Q: The target is 7,8-dihydroneopterin aldolase from Coriobacteriia.

Target sequence: MDAIVISDLEVFAYHGVFPEENALGQKLLVSLRLEVDLRPAGERDDLSASVDYGAVCRLADGFLRAHVFKLIEAAAEGLASEILAQFPTVEAVEVQIKKPWAPIGLPLAYAGVEIRRERRR

Starting minibinder sequence: GLKEHGLFLAKYLKENIDELEEHHGKKKAKKLLKLAKDFEKGVPKLRGKAQKKFTESFWKKGVDVIVAQ

The two are predicted to dock like this:
Amino acid sequence: MDAIVISDLEVFAYHGVFPEENALGQKLLVSLRLEVDLRPAGERDDLSASVDYGAVCRLADGFLRAHVFKLIEAAAEGLASEILAQFPTVEAVEVQIKKPWAPIGLPLAYAGVEIRRERRR
Amino acid sequence: GLKEHGLFLAKYLKENIDELEEHHGKKKAKKLLKLAKDFEKGVPKLRGKAQKKFTESFWKKGVDVIVAQ
């Protein structure tokens, strides 16, 4: 399936199970893969046949800042649901949320989740 | 452990101070940076229960800076 890809959108948010995460916040890296048939938009040079990925980025930023989830799994689930609700042409969405500063106590590049959700008909 | 989590928080505060200033303001960011530096200086001088207590206090003070009026 054709897709629009958004890679490592930076969102400052307060998700987490630790009080310091909920108080201080942290930069999350959000990646999205929006499954959409891109042929009509590409053949016609017509944005209305595609998806405004600027609008998707603003929705993702706003959604993640408007909530405080304990688990980034829940944040990803809610974001996927919101994207499918607001962008009818998206057939499926993959959501990746990375925490580069996950408070694990061991060195790592990030901890994160990846989910894929399809439109239910 | 607890000390390692405290050092992780201190490193986070120092390395992300510009973003913390943007989201919490210059005054709070300055206080957080001082707490992080003081923690890094003080924690190696302690052992056992005293070190644990110092580390727990650091976490609480960090949260308290953010929620202060």

A: All structures and outcomes here are computed, from predictions of the binding interface, rather than measured.

Q: What do K11->M and H23->F, both in the binder's first helix, do together?

A: The design is expected to be a weaker binder than the start. Originally, binder K11 rests against target W101, and binder H23 against target F12. The variant has no reliable predicted placement, so its contacts are unknown and neither replacement can be singled out.

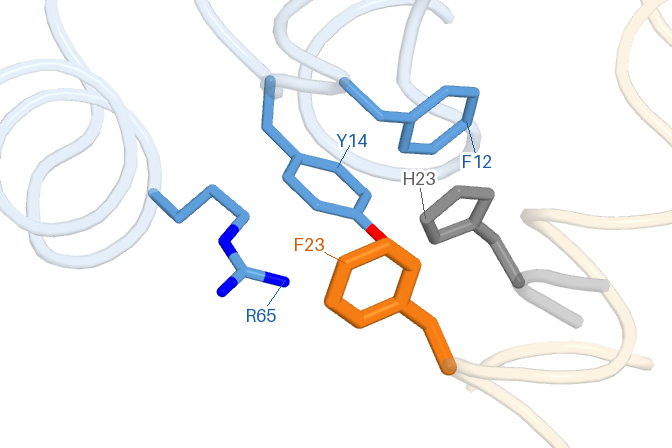
H23->F near target F12, Y14 and R65, with the old side chain gray, the new one orange and target residues blue. Each close-up shows one of several predicted models, with close polar atoms joined by dashes; the discussion ignores those that don't recur across predictions.

Q: What about L13->Y with N16->F, in the same helix?

A: This pair is computed to be unfavorable. In the start, binder L13 touches target L24, and binder N16 touches target W101. Two aromatic rings may crowd those sites, but the modelled complex is too uncertain to show it.

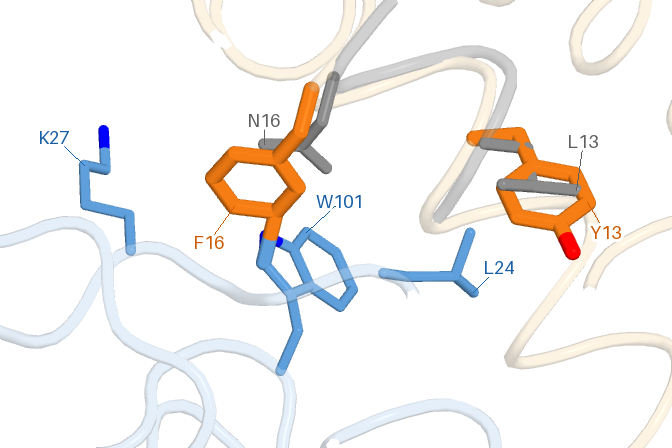
N16->F and L13->Y beside target L24, K27 and W101.

Q: And Y12->Q with E19->W, also in helix 1?

A: A weaker binder is expected. Binder Y12 lies against target Q26 and W101 and hydrogen-bonds to the backbone of target G25. Binder E19 meets target F12 and forms a salt bridge with target K27. The replacements remove the tyrosine ring and the negative charge, and no dependable binding arrangement emerges.

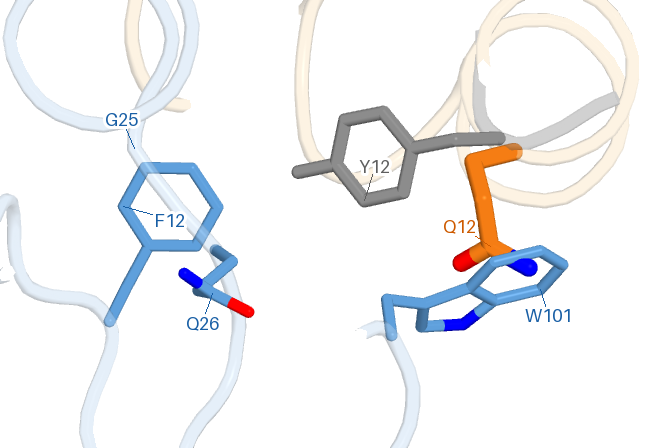
Y12->Q overlaid on the starting pose, with target F12, G25, Q26 and W101.

Q: Suppose Y12->Q comes with V63->I, in helix 3?

A: That is also computed to be unfavorable, so the start remains the current lead. Binder V63 sits against P19, E20 and A23 on a target helix, while the variant's contacts are unresolved. Both designs containing Y12->Q fall behind, which suggests the ring matters, though neither isolates it.

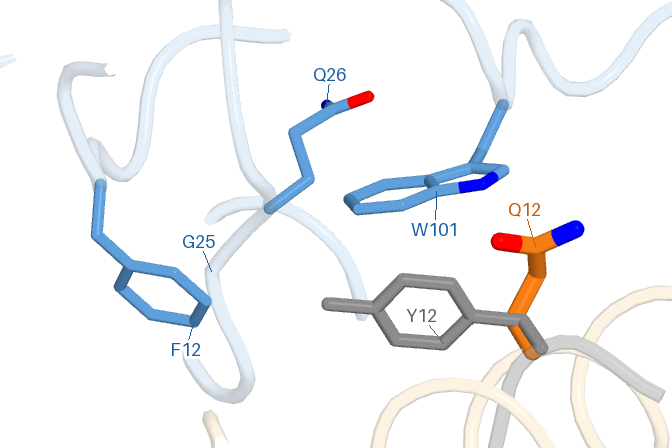
Y12->Q among target F12, G25, Q26 and W101.

Q: How do G62->I and V67->R fare in helix 3?

A: This design is expected to be a much stronger binder and becomes the current lead. Binder G62 only grazes target L24, whereas isoleucine supplies a hydrophobic side chain to nestle against it. Binder Y12 and L20 also gain contact with that leucine, and binder L9 reaches target E20. Position 67 makes no lasting contact before or after, so burying target L24 is the likelier explanation, although the two replacements are not separated.

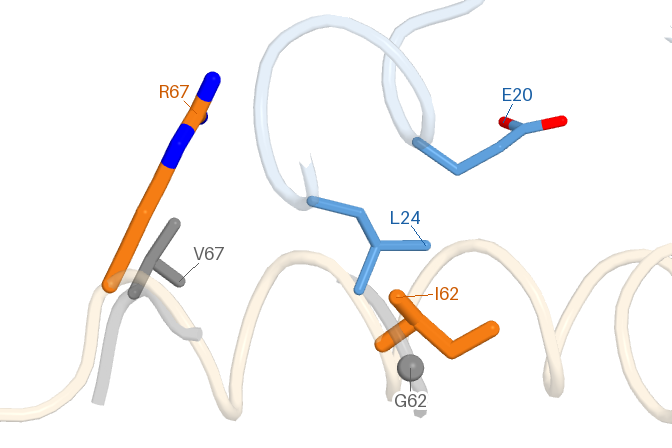
G62->I and V67->R, with target E20 and L24.

Q: Building on that design, what do F8->I and N16->I do in helix 1?

A: They are computed to be strongly unfavorable. In the current lead, binder F8 covers the target loop residues W101, A102 and P103, while binder N16 only brushes W101. The variant cannot be placed with confidence, so where the isoleucines sit is unclear.

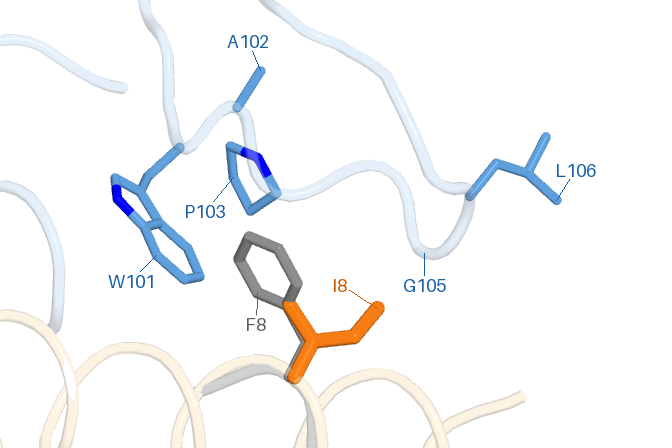
F8->I overlaid on the current lead's pose, with target W101, A102, P103, G105 and L106.

Q: What does F8->M do alone?

A: It is expected to give a much weaker binder. Methionine touches target G105 instead of the stretch from W101 to P103. Binder L9 picks up target W101, but binder K11 and E15 lose it, and binder V63 loses target A23. A flexible chain apparently cannot stand in for the flat ring against tryptophan and proline.

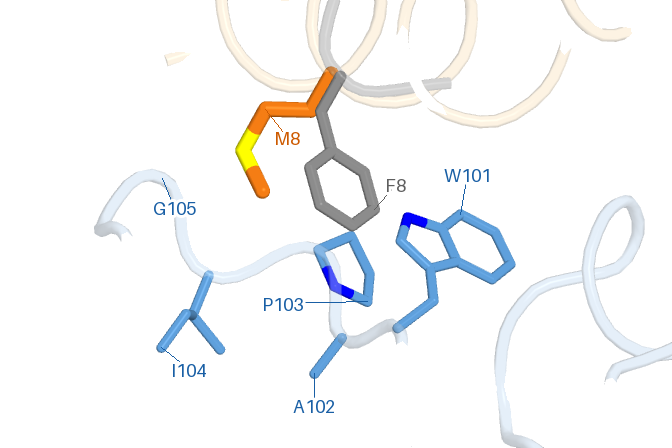
F8->M along the target segment from W101 to G105.

Q: And F8->I alone?

A: The replacement is computed to be unfavorable. Isoleucine likewise shifts to target G105, and target W101 again trades binder K11 and E15 for L9. Hydrophobicity by itself seems insufficient at position 8. The setback is smaller than with N16->I included, suggesting that replacement adds a cost there.

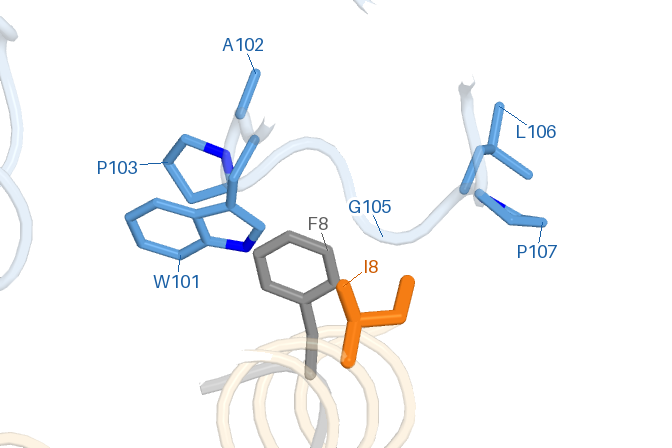
F8->I near target W101, A102, P103 and G105 to P107.

Q: What happens with H23->L in helix 1 and W59->S in helix 3?

A: The result is expected to be a far weaker binder. Leucine keeps the histidine's contact with target F12, but the small serine hardly reaches target E20, which the tryptophan lay against. Binder L20 loses target L24, and binder H24 loses both target Y14 and its hydrogen bond to the backbone of target L24. Either replacement could cause this wider loosening.

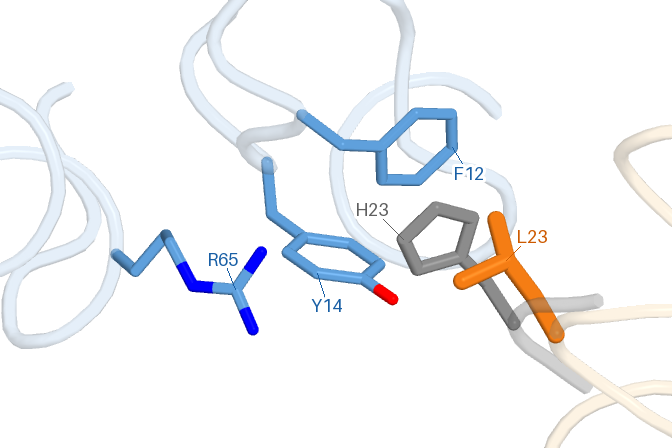
H23->L beside target F12, Y14 and R65.

Q: How does E19->R compare with the current lead?

A: It is computed to be highly unfavorable. Binder E19 lies against target F12 and K27, so arginine would bring a positive charge near a lysine. Repulsion is plausible, but there is no trustworthy pose to confirm it.

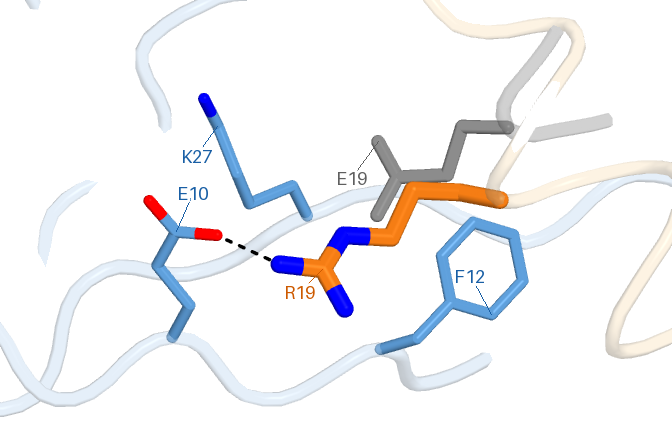
E19->R with target E10, F12 and K27.

Q: What about E19->W together with I66->M, in helix 3?

A: A much weaker binder is expected. Tryptophan keeps target F12 and K27 and adds target E10, while methionine keeps the isoleucine's contacts with target A23 and L24. However, binder Y12, L20 and H24 all stop packing against target L24. Losing that enclosure probably outweighs the added contact.

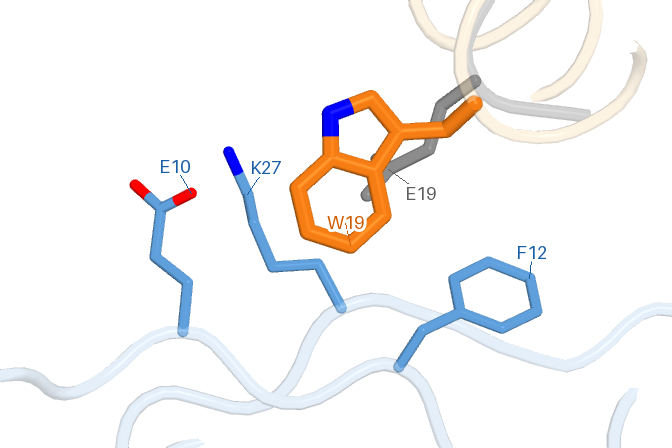
E19->W near target E10, F12 and K27.

Q: And Y12->M with I62->Y?

A: This combination is computed to be very unfavorable. Both original residues touch target L24, and binder Y12 also engages target W101 and the G25 backbone. Changing two sides of the cluster may spoil its fit, though the variant's position on the target is uncertain.

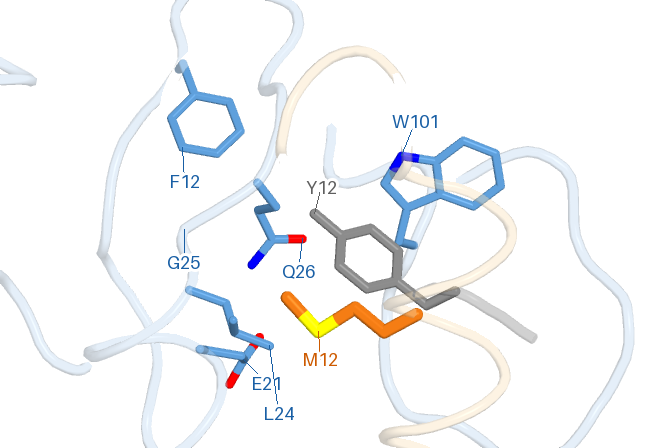
Y12->M among target F12, E21, L24, G25, Q26 and W101.

Q: What does E19->K do?

A: It is expected to make a far weaker binder. Where glutamate leans on target F12 and K27, lysine only skims target E10 and F12. Binder K11 and E15 also lose target W101. Together with the arginine result, this suggests that positive charge is poorly suited to the site beside target K27.

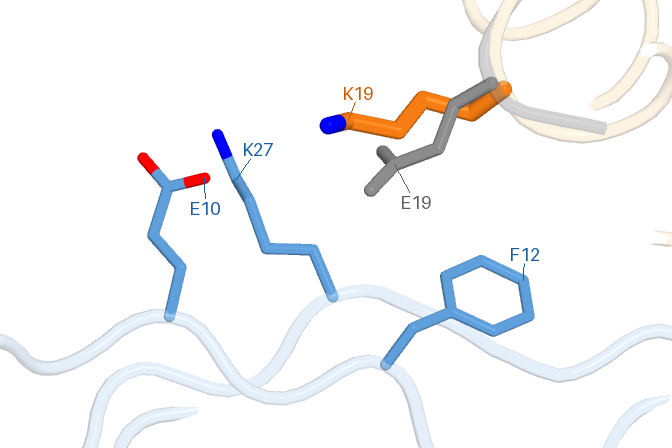
E19->K beside target E10, F12 and K27.

Q: How about L9->W, in helix 1?

A: It is computed to be strongly favorable, and this design becomes the current lead. Leucine touches only target E20, whereas tryptophan spans target E20, E21, L24 and P103. Its broad ring appears to fill the space between the target's helix and loop, joining two patches the binder already uses.

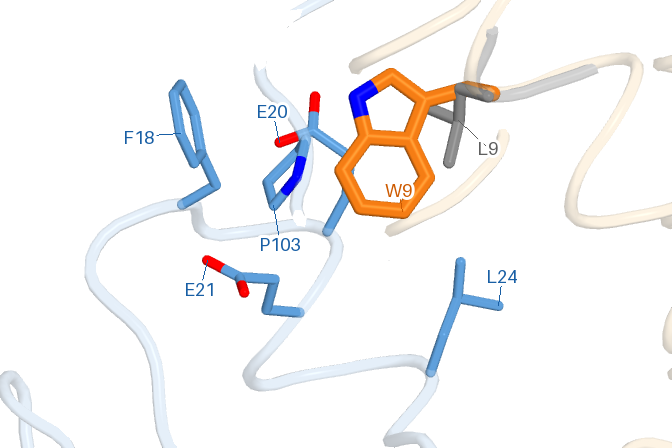
L9->W with target F18, E20, E21, L24 and P103.

Q: With that in place, what do E19->L and W59->L do?

A: The design is expected to be a stronger binder, and both replacements carry forward. Binder L19 keeps target F12 but gives up target K27, and binder L59 keeps target E20. Leucine suits a phenylalanine neighbor, and the acid at 19 is evidently dispensable here. Still, the contacts do not clearly explain the gain or show which replacement provides it.

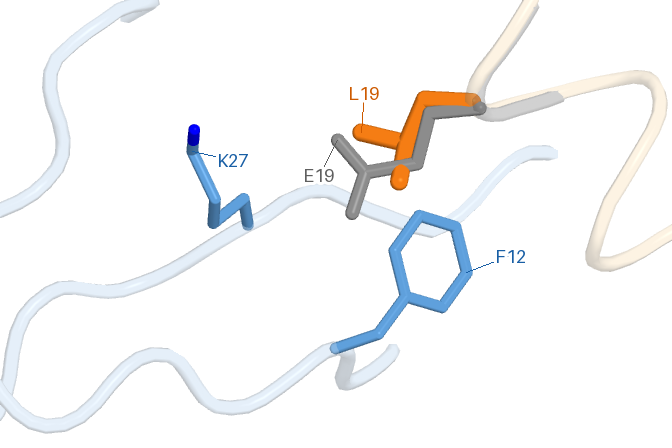
E19->L near target F12 and K27.

Q: And Y12->F in the binder?

A: This is computed to be about neutral, so the current lead keeps its tyrosine. Phenylalanine preserves the contacts with target L24, Q26 and W101, but lacks the hydroxyl that bonds to the backbone of target G25. The ring therefore seems to matter more than the hydrogen bond.

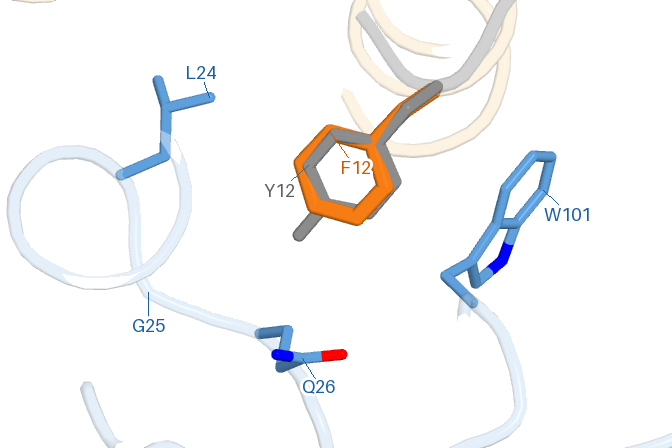
Y12->F among target L24, G25, Q26 and W101.

Q: Which design ranks highest overall?

A: The one carrying L9->W, E19->L, W59->L, G62->I and V67->R. It is expected to be a much stronger binder than the start, and its interface is predicted with confidence.

Its sequence: GLKEHGLFWAKYLKENIDLLEEHHGKKKAKKLLKLAKDFEKGVPKLRGKAQKKFTESFLKKIVDVIRAQ

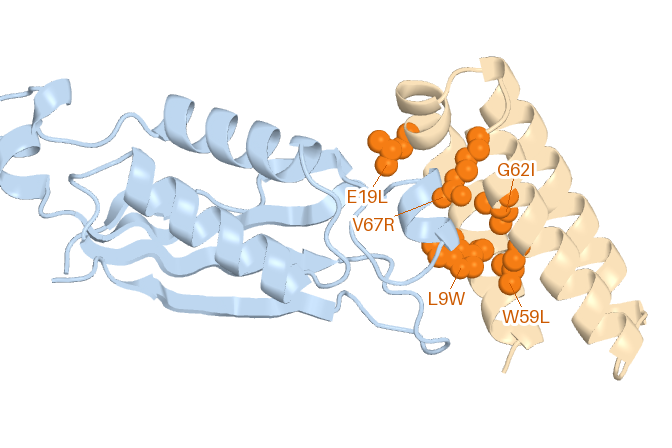
The whole final complex, with the target pale blue, the binder pale orange and side chains that differ from the start as orange spheres.

Q: What does this target want from a binder?

A: The predictions favor aromatic rings on helix 1. Phenylalanine at 8 covers target W101 to P103, tryptophan at 9 bridges the target's helix and P103, and tyrosine or phenylalanine at 12 lies against target L24, Q26 and W101.

They also favor a largely hydrophobic enclosure around target L24, formed by binder W9, Y12, L13, L20, L32, I62 and I66, with binder H24 bonding to its backbone. Leucines at binder positions 19 and 59 are favored as a pair, facing target F12 and E20 respectively.

They argue against positive charge at binder position 19, methionine or isoleucine at 8, and combinations that pull neighboring side chains away from target L24 or W101, even when the replaced residues keep their own contacts.